# A nanobody against the quinol monooxygenase YgiN

The target is the quinol monooxygenase YgiN from Motilibacter peucedani, or possibly one domain of it. Its binding site lies where helices meet the edge of a β-sheet. The binder is a 124-residue nanobody.

Target sequence: MRFSLVSDAAAAEFDDLLSAALPGVEADEPGTLVYLVHRVADPLERVVTAVYADAAAHETHNARPGMAALLARLPELTSSVLVEEHSSVTGFAHLPAKELV

Starting binder: QVQLQESGGGLEQAGDSLRLSCAASGLTSSNYDGGWFRQAPGKEREFVAYIVSYIDVPYYTNSVKGRFTISRDNAKNTVYLQMNSLKPEDTAVYYCARPLYPGNLRLPESYDYWGQGTQVTVSS

Predicted structure:
């Protein structure tokens, strides 16, 4: 997903809402396999790369209170949201070493 | 063949409510995004509302915020526009539209399929 934020203040609120929600996503959503937030060259743009195990995992993610709070703010924070859905993944990831949790 | 069928247009008085429906048939895309545009006589087609279905997030033109609500029913492949507190300035032909591709859904050129339009007339 690509988010076009309307102002620096909107971008700051967007980042704050995500930072508040993501620890719960990581801890409690094993079906959210990847969730990466990117800064791009435009300071009013954000790109999110997400991978869900299935449609139910995606619905669970969107219904999480912190995520639902962000989604409710998006009409005021953003001028547009672009979504590209992909039905196939080919490739690999080299992940850094991570503590056992 | 994809067809969009609008319904629910009519003649209303100022302050009344009206609900437009847009049912899609033959659409094979999993993209359930939808938009509403309107065109008054002698004017260009104007953005009214769209919904990003993947996250269930609506967007509105400023003149309809708080009065109009866009929603969808994926099981029926239908997009709705609930129009409350109608004003004479809302008088137009209302068009529903569906995109095939990602784009700026405020722009009519981002939409691939269009309904034939439904007349909404609001008298003072």
């Amino acid at each position: 997903m690509r988010f076009s934020l309307v102002s620096d203040a909107a971008a700051a609120e967007f980042d704050d809402l995500l930072s508040a929600a993501l620890p719960g996503v990581e801890a409690d959503e094993p079906g959210t396999l990847v969730y990466l937030v990117h800064r791009v060259a435009d300071p009013l743009e954000r790109v999110v790369t997400a991978v869900y195990a299935d449609a139910a995992a995606h619905e669970t993610h969107n219904a999480r209170p912190g995520m639902a709070a962000l989604l409710a703010r998006l009409p005021e924070l953003t001028s547009s949201v672009l979504v590209e859905e992909h039905s196939s993944v080919t490739g690999f990831a080299h992940l850094p070493a991570k503590e056992l949790v | 063949q994809v067809q969009l069928q609008e319904s629910g247009g009519g003649l209303e008085q100022a302050g009344d409510s009206l609900r437009l429906s847009c049912a899609a048939s033959g659409l094979t895309s999993s993209n359930y995004d939808g938009g509403w545009f309107r065109q008054a006589p002698g004017k260009e087609r104007e953005f009214v509302a769209y919904i990003v279905s993947y996250i269930d997030v609506p967007y509105y033109t400023n003149s309809v915020k708080g009065r109009f609500t866009i929603s969808r029913d994926n099981a029926k492949n239908t997009v709705y526009l609930q129009m409350n507190s109608l004003k004479p300035e809302d008088t137009a032909v209302y068009y529903c539209a569906r995109p095939l591709y990602p784009g700026n859904l405020r722009l009519p050129e981002s939409y691939d399929y269009w309904g034939q339009g439904t007349q909404v007339t609001v008298s003072s």

None of these binders has been made or tested; structures and binding effects alike are computed. Numbering runs sequentially along each chain rather than following an antibody scheme. Each candidate changes two binder residues in the current lead, initially the starting binder, and is compared with that lead.

## CDR2 and the target's helices

Candidate 1 changes Val57 to Ile and Pro58 to Arg in the CDR2 loop. Val57 rests on the target's helical Leu71, Leu74 and Pro75, while Pro58 only grazes Pro75. What verdict would you give this pair for binding?

Prediction: Unfavourable; binding goes down. No reliable pose emerges. Ile may crowd the helix, and losing proline may loosen the loop.

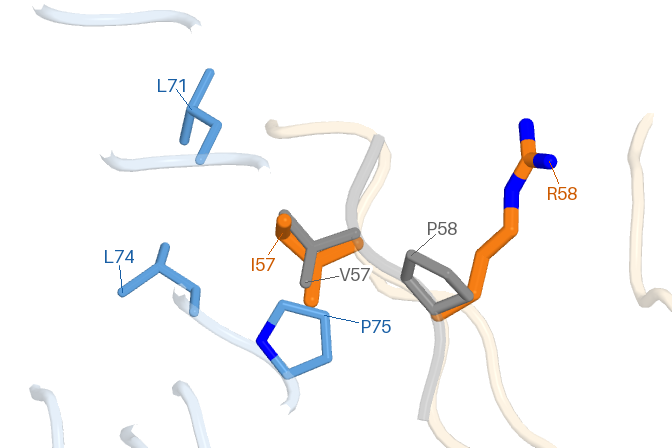
Val57 to Ile and Pro58 to Arg by target Leu71, Leu74 and Pro75, with old side chains gray, new ones orange and target residues blue. These views use one predicted model apiece and draw its polar contacts as dashes; a bond that most other predictions lack is treated as absent in the text.

Candidate 2 changes Tyr59 to His and, in CDR3, Arg106 to Ala. Tyr59 lies against target Pro75 and Val81 and hydrogen-bonds to Thr78; Arg106 bonds to the target's Ser79 backbone. What happens to binding?

Prediction: It likely falls sharply. The binder's placement becomes uncertain, perhaps because both shorter side chains fall short of their hydrogen-bond partners.

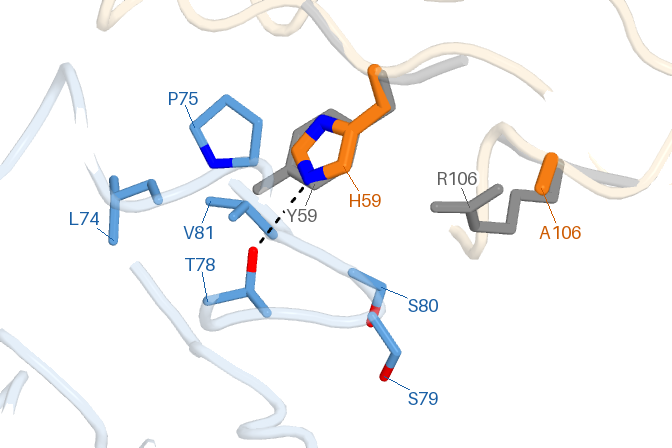
Tyr59 to His and Arg106 to Ala, with target Pro75, Thr78, Ser79 and Val81.

Candidate 3 pairs Tyr59 to His with Ile55 to Asp. Alongside Tyr59's hold on target Thr78, Ile55 nestles among target Met1, Leu71 and Val81. Does this render the binder less effective?

Prediction: Yes, far less effective, with no dependable pose. Burying a carboxylate among nonpolar side chains is probably costly, though His59 may share the blame.

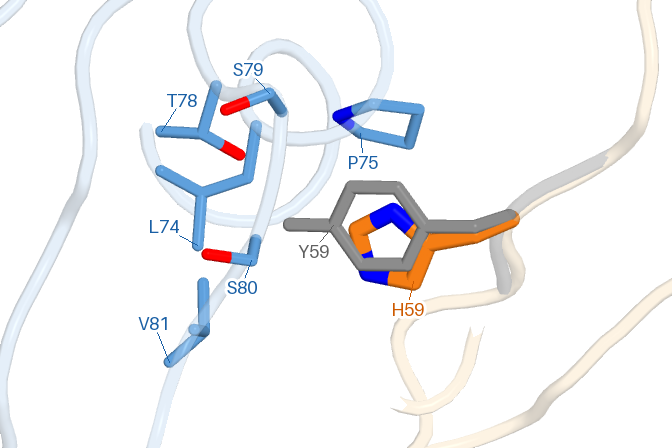
Tyr59 to His, laid onto the earlier design's pose, near target Pro75, Thr78 and Val81.

Candidate 4 changes Val57 to Leu and Tyr59 to Phe, two residues that both touch target Pro75. What is your verdict?

Prediction: Unfavourable; binding drops, and the model cannot settle on a pose. Phe lacks the hydroxyl for bonding to target Thr78, and Leu may fit the helix less neatly than Val.

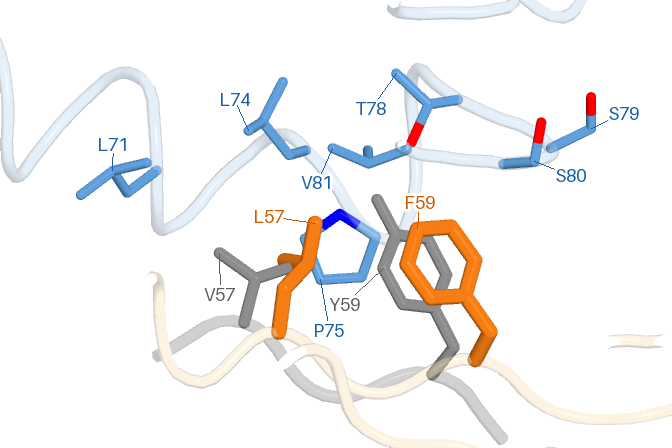
Val57 to Leu and Tyr59 to Phe, with target Leu71, Leu74, Pro75 and Thr78.

Candidate 5 changes Tyr54 to Trp and Ile55 to Phe. Tyr54 packs against target His58, Val83 and Glu85, with a backbone hydrogen bond to His58; Ile55 meets target Met1, Leu71 and Val81. What happens to binding?

Prediction: It likely goes down. No convincing complex forms, suggesting that two enlarged neighbours exceed the available room.

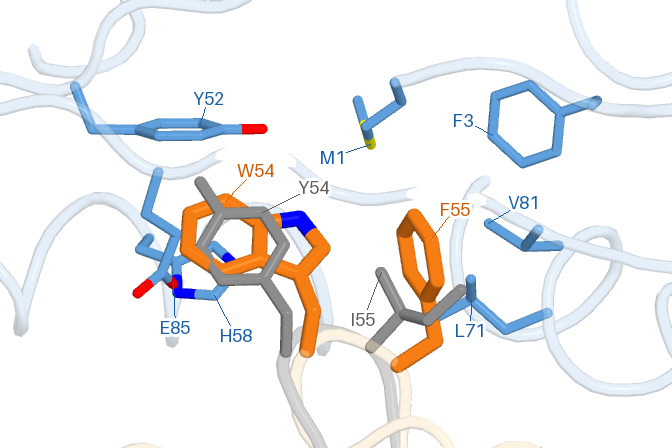
Tyr54 to Trp and Ile55 to Phe, with target Met1, His58, Leu71, Val81 and Glu85.

## CDR2 and CDR3 along the target's strand

Candidate 6 changes Val52 to Phe and Pro102 to Leu. Val52 brushes target Val81 and Val83, and Pro102 leans on target Glu84. Is the binder less effective?

Prediction: Yes, much less, and its position is unresolved. Phe may push CDR2 off the strand, while Leu could remove a useful constraint on CDR3.

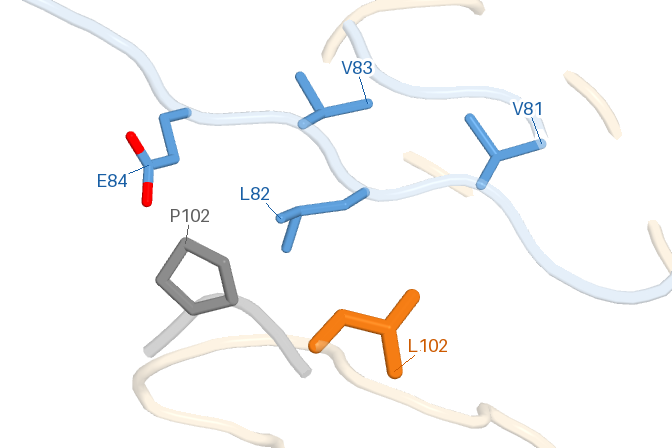
Pro102 to Leu beside target Val81 through Glu84.

Candidate 7 changes Tyr50 to His and Tyr101 to Asn. Tyr50 skims the target strand at Ser79, Ser80 and Val81; Tyr101 has no stable contact. What verdict would you give?

Prediction: Favourable; binding goes up, and this becomes the current lead. Neither new residue holds a steady contact, but their neighbours rearrange. Binder Val52 now packs on target Val81, Gly103's backbone bonds to target Ser80, and Leu105 pairs backbone to backbone with target Ser79. The Pro102 contact with target Glu84 and the Arg106 bond to target Ser79 disappear. Smaller side chains may let CDR3 settle along the strand, though neither change can be credited alone.

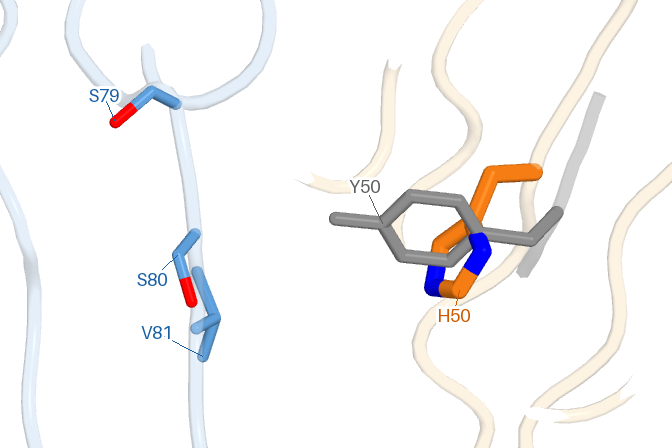
Tyr50 to His beside target Ser79, Ser80 and Val81.

Candidate 8, built on this lead, changes Val52 to Met and Tyr54 to Lys. Val52 contacts target Val81, and Tyr54 covers target His58, Val83 and Glu85. What happens to binding?

Prediction: It likely drops steeply, leaving no trustworthy pose. Met may be too long here, and Lys cannot offer a ring's broad packing surface.

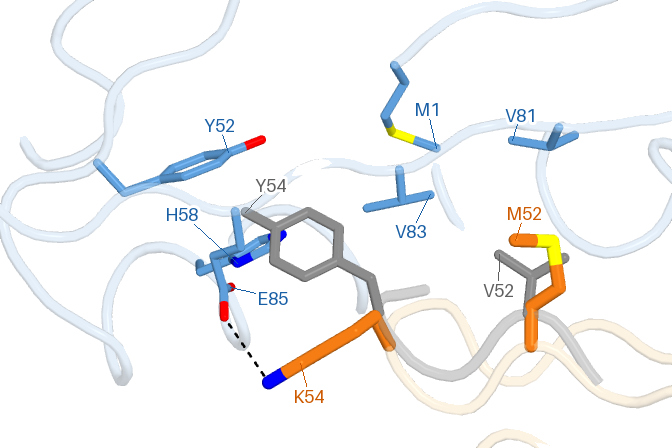
Val52 to Met and Tyr54 to Lys, with target His58, Val81, Val83 and Glu85.

Candidate 9 changes Pro102 to Phe and Leu105 to Asn. Pro102 now sits on target Leu82, while Leu105 both packs and pairs its backbone with target Ser79. Does this weaken the binder?

Prediction: Yes, it is less effective. Phe102 only grazes target Val83, and Asn105 only grazes Ser80. Binder Arg106 trades its bond to the target's Pro75 backbone for one to Ser79, Gly103 loses target Ser80, and Tyr54 loses target Glu85. CDR3 seems to slip out of alignment.

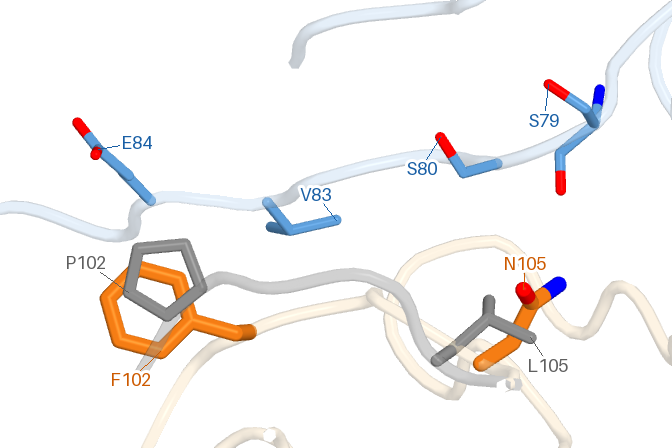
Pro102 to Phe and Leu105 to Asn, with the old binder laid onto the new pose, near target Ser79, Ser80, Val83 and Glu84.

Candidate 10 combines Tyr54 to Ala with Leu105 to Asn, altering the contacts at target His58, Val83 and Glu85 and at target Ser79. What is your verdict?

Prediction: Unfavourable; binding declines. Ala54 keeps target Val83 and Glu85 and bonds through its backbone to Asn62, but loses His58. Asn105 hardly reaches the strand, and binder Val52 and Gly103 lose their holds there, although Pro102 regains target Glu84. Both Asn105 candidates lose the backbone pairing, so Leu may help position it.

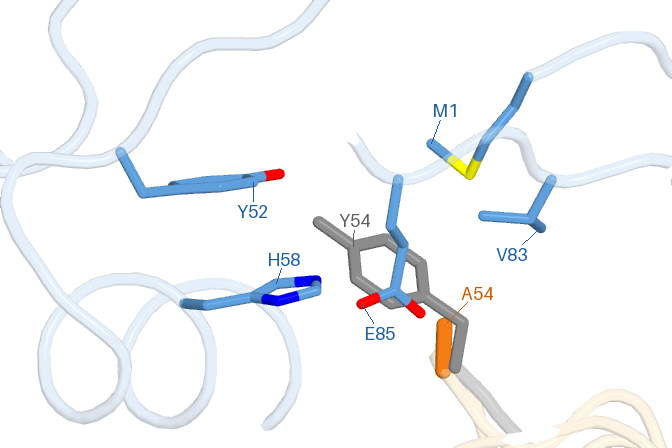
Tyr54 to Ala, with target His58, Val83 and Glu85.

Candidate 11 changes Gly103 to Leu and Arg106 to Gly. Gly103's backbone bonds to target Ser80, and Arg106 bonds to the backbone of target Pro75 and Thr78. What happens to binding?

Prediction: It likely falls a long way. Leu103 finds target Leu82, but Gly106 makes no lasting contact, and binder Pro102 and Leu105 come off the strand. One nonpolar contact apparently cannot replace several hydrogen bonds.

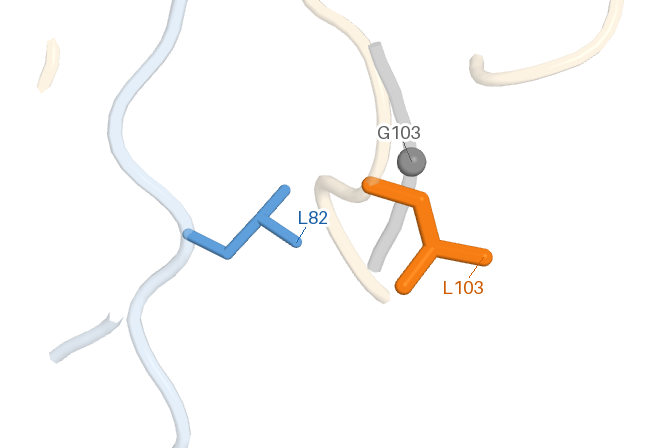
Gly103 to Leu beside target Leu82, with the old binder laid onto the new pose.

## The flanks at target His58 and Thr78

Candidate 12 changes Tyr54 to Leu and Tyr59 to Asn. Tyr54 covers target His58, Val83 and Glu85; Tyr59 now packs on target Leu74 and Pro75 and bonds to Thr78. Is the binder less effective?

Prediction: Yes, by a wide margin, and no firm pose is found. Removing both rings probably strips support from both ends of the CDR2 patch.

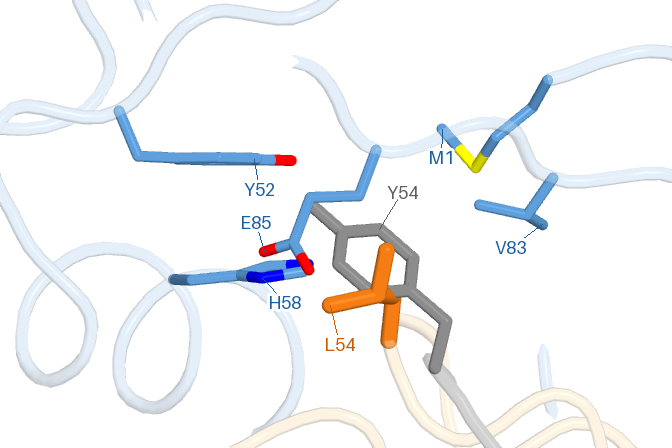
Tyr54 to Leu, with target His58, Val83 and Glu85.

Candidate 13 changes Ser30 to Ala and Tyr54 to Ile. Ser30, in CDR1, just reaches target Glu85, which Tyr54 contacts along with His58 and Val83. What verdict would you give?

Prediction: Unfavourable; binding goes down. Ala30 has no steady contact, but Ile54 keeps all three partners and adds a backbone bond to target Asn62. Elsewhere, binder Val52 loses target Val81, Tyr59 loses target Leu74, and framework Lys65 loses a salt bridge to target Glu76. Despite some new CDR3 contacts, the binder seems to sit less well.

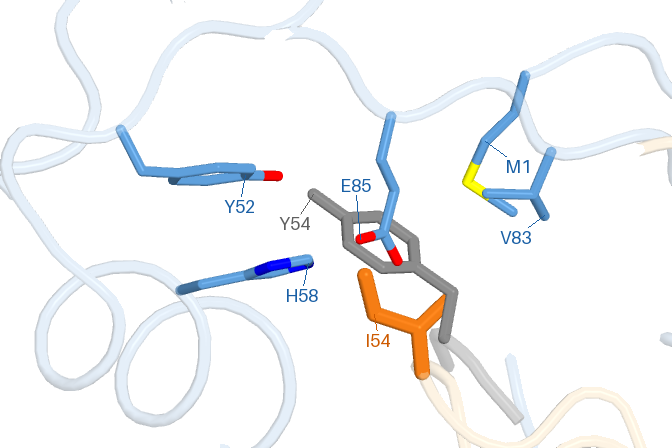
Tyr54 to Ile, with target His58, Val83 and Glu85.

Candidate 14 changes Tyr59 to Gln and Arg106 to Glu. Both original residues contact target Pro75 and Thr78. What happens to binding?

Prediction: It likely plunges, and the docking is unclear. Glu cannot donate hydrogen bonds to backbone carbonyls as Arg can, and it may repel target Glu76. Gln also gives up the ring.

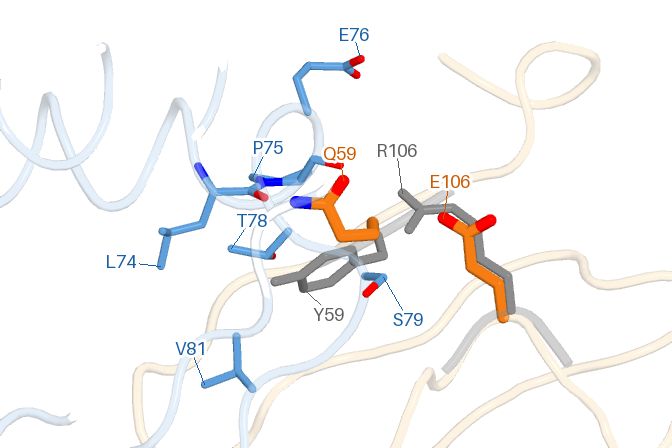
Tyr59 to Gln and Arg106 to Glu, laid onto the earlier design's pose, near target Pro75, Glu76 and Thr78.

Candidate 15 changes Tyr54 to Leu and Pro58 to Ala. Tyr54 lies on target His58, Val83 and Glu85, and Pro58 lightly touches target Pro75. Does the binder become less effective?

Prediction: Yes, less effective. Ala58 still grazes target Pro75, but Leu54 loses target His58. Binder Val52 gains target Val83, while Ile55 loses target Met1 and Arg106 loses target Thr78. The ring may help seat the whole loop.

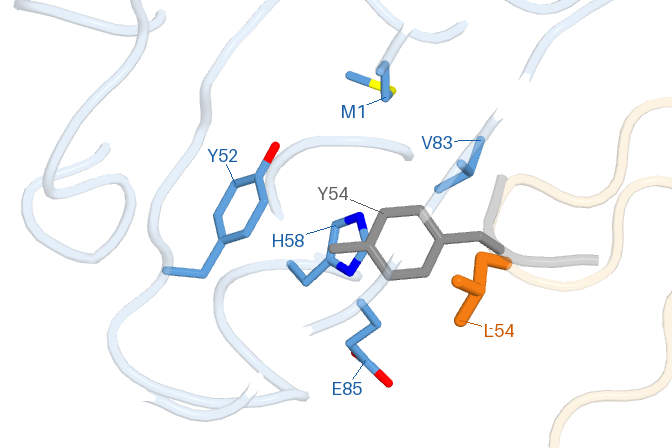
Tyr54 to Leu, with target Met1, His58, Val83 and Glu85.

Candidate 16 changes Tyr59 to Phe and Arg106 to Lys, the two residues that hydrogen-bond to target Thr78. What is your verdict?

Prediction: Unfavourable; binding weakens. Phe59 packs on target Pro75, Thr78 and Val81 without the hydrogen bond. Lys106 moves to target Ser79, and binder Gly103 and Leu105 lose their strand bonds. Keeping a ring and a positive charge seems insufficient without the original bonding geometry.

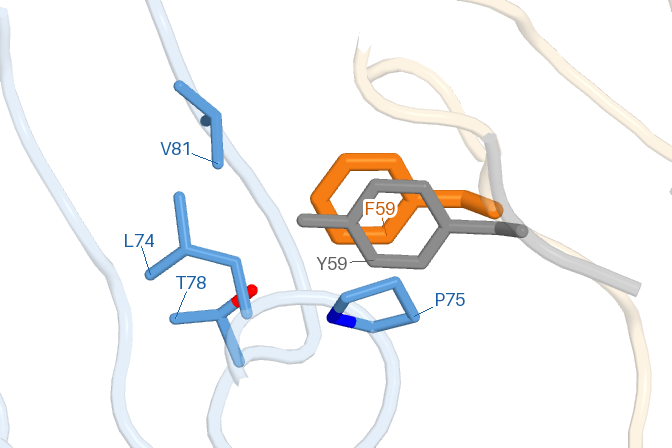
Tyr59 to Phe, with target Leu74, Pro75, Thr78 and Val81.

## The helix face and the sheet

Candidate 17 changes Val52 to Asp and Val57 to Ala. Val52 meets target Val81; Val57 meets target Leu71, Leu74 and Pro75. What happens to binding?

Prediction: It likely drops heavily, with no credible pose. Asp would put a charge against a nonpolar surface, and Ala probably leaves a gap at the helix.

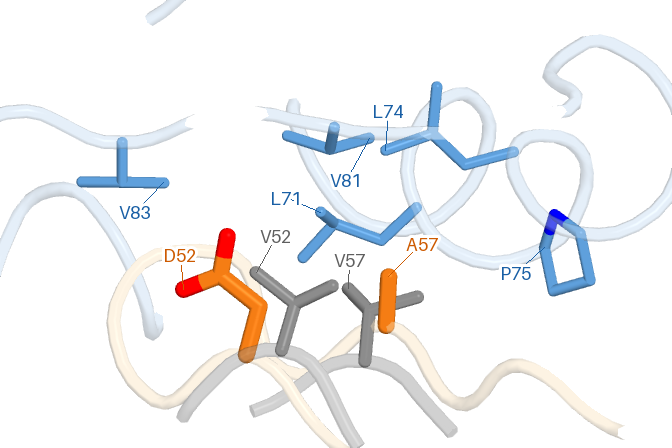
Val52 to Asp and Val57 to Ala, with target Leu71, Leu74, Pro75 and Val81.

Candidate 18 changes Pro58 to Lys and Gly103 to Lys. Pro58 skims target Pro75, and Gly103's backbone bonds to target Ser80. Does this render the binder less effective?

Prediction: No, more effective, and it becomes the current lead. Lys58 still only skims target Pro75. Lys103 forms a salt bridge with target Glu45 and a backbone bond to Ser79, despite the like charge of target Arg2 nearby. Binder Pro102 takes over the bond to target Ser80, while packing against target Leu74, Ser79 and Leu82 thins. The salt bridge plausibly explains the gain, but Lys103 is never tried alone.

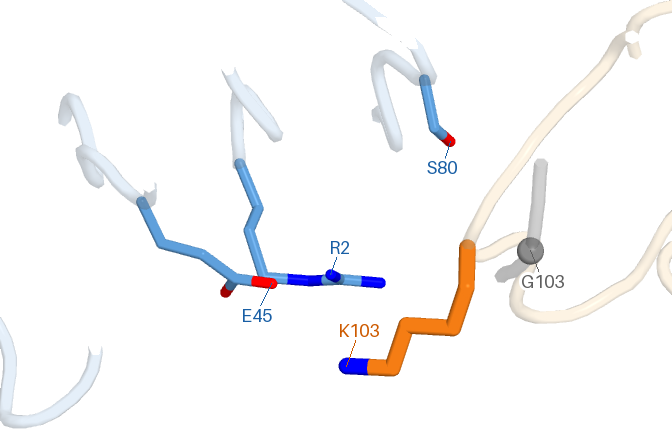
Gly103 to Lys, with target Arg2, Glu45 and Ser80.

Candidate 19 changes Tyr59 to Ile and Asn101 to Leu. In the current lead, Tyr59 packs on target Pro75 and bonds to Thr78, and Asn101 hydrogen-bonds to target Arg2. What verdict would you give?

Prediction: Strongly unfavourable; binding falls and the pose is indeterminate. Neither new side chain can hydrogen-bond, which probably costs both links.

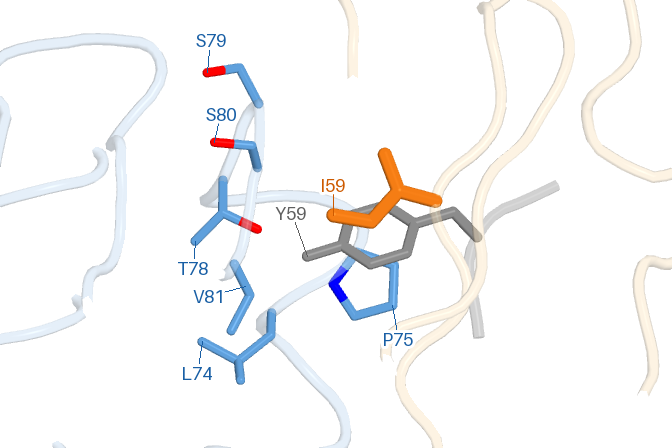
Tyr59 to Ile, with target Leu74, Pro75 and Thr78.

## What this target wants

The best design is candidate 18, carrying Tyr50 to His, Pro58 to Lys, Tyr101 to Asn and Gly103 to Lys. It is predicted to bind far better than the starting binder, though its modelled interface is only moderately certain.

Final binder: QVQLQESGGGLEQAGDSLRLSCAASGLTSSNYDGGWFRQAPGKEREFVAHIVSYIDVKYYTNSVKGRFTISRDNAKNTVYLQMNSLKPEDTAVYYCARPLNPKNLRLPESYDYWGQGTQVTVSS

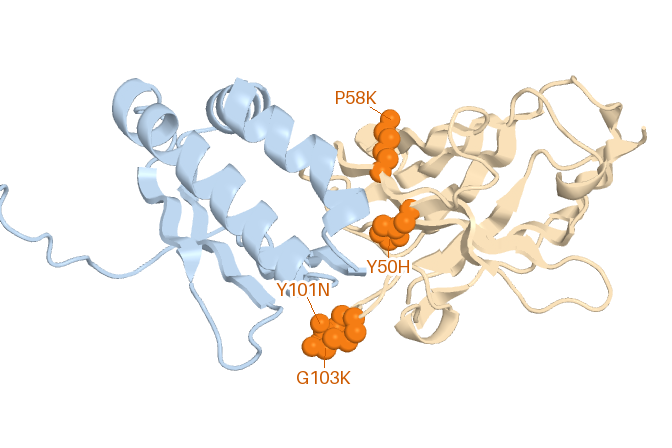
The final complex, with the target pale blue, the binder pale orange and side chains that differ from the start as orange spheres.

The predictions favour compact nonpolar side chains at the centre of CDR2: Val52 on target Val81, Ile55 on target Met1 and Leu71, and Val57 on target Leu71, Leu74 and Pro75. Tyrosines flank them, with Tyr54 covering target His58, Val83 and Glu85, and Tyr59 bonding to target Thr78.

In CDR3, they favour backbone bonds from Pro102, Lys103 and Leu105 to target Ser79 and Ser80, with Asn104 packing alongside. Polar partners ring the site: binder Asn31 for target Glu85, Lys65 for target Glu76, Asn101 for target Arg2 and Lys103 for target Glu45.

They disfavour extra bulk or charge at binder positions 52 and 55, resizing Val57, and replacing Tyr54, Tyr59, Pro102 or Leu105. Candidates replacing Arg106 also fare worse, although it is not among the final design's main contacts. Because changes always come in pairs, each single-position preference remains an inference.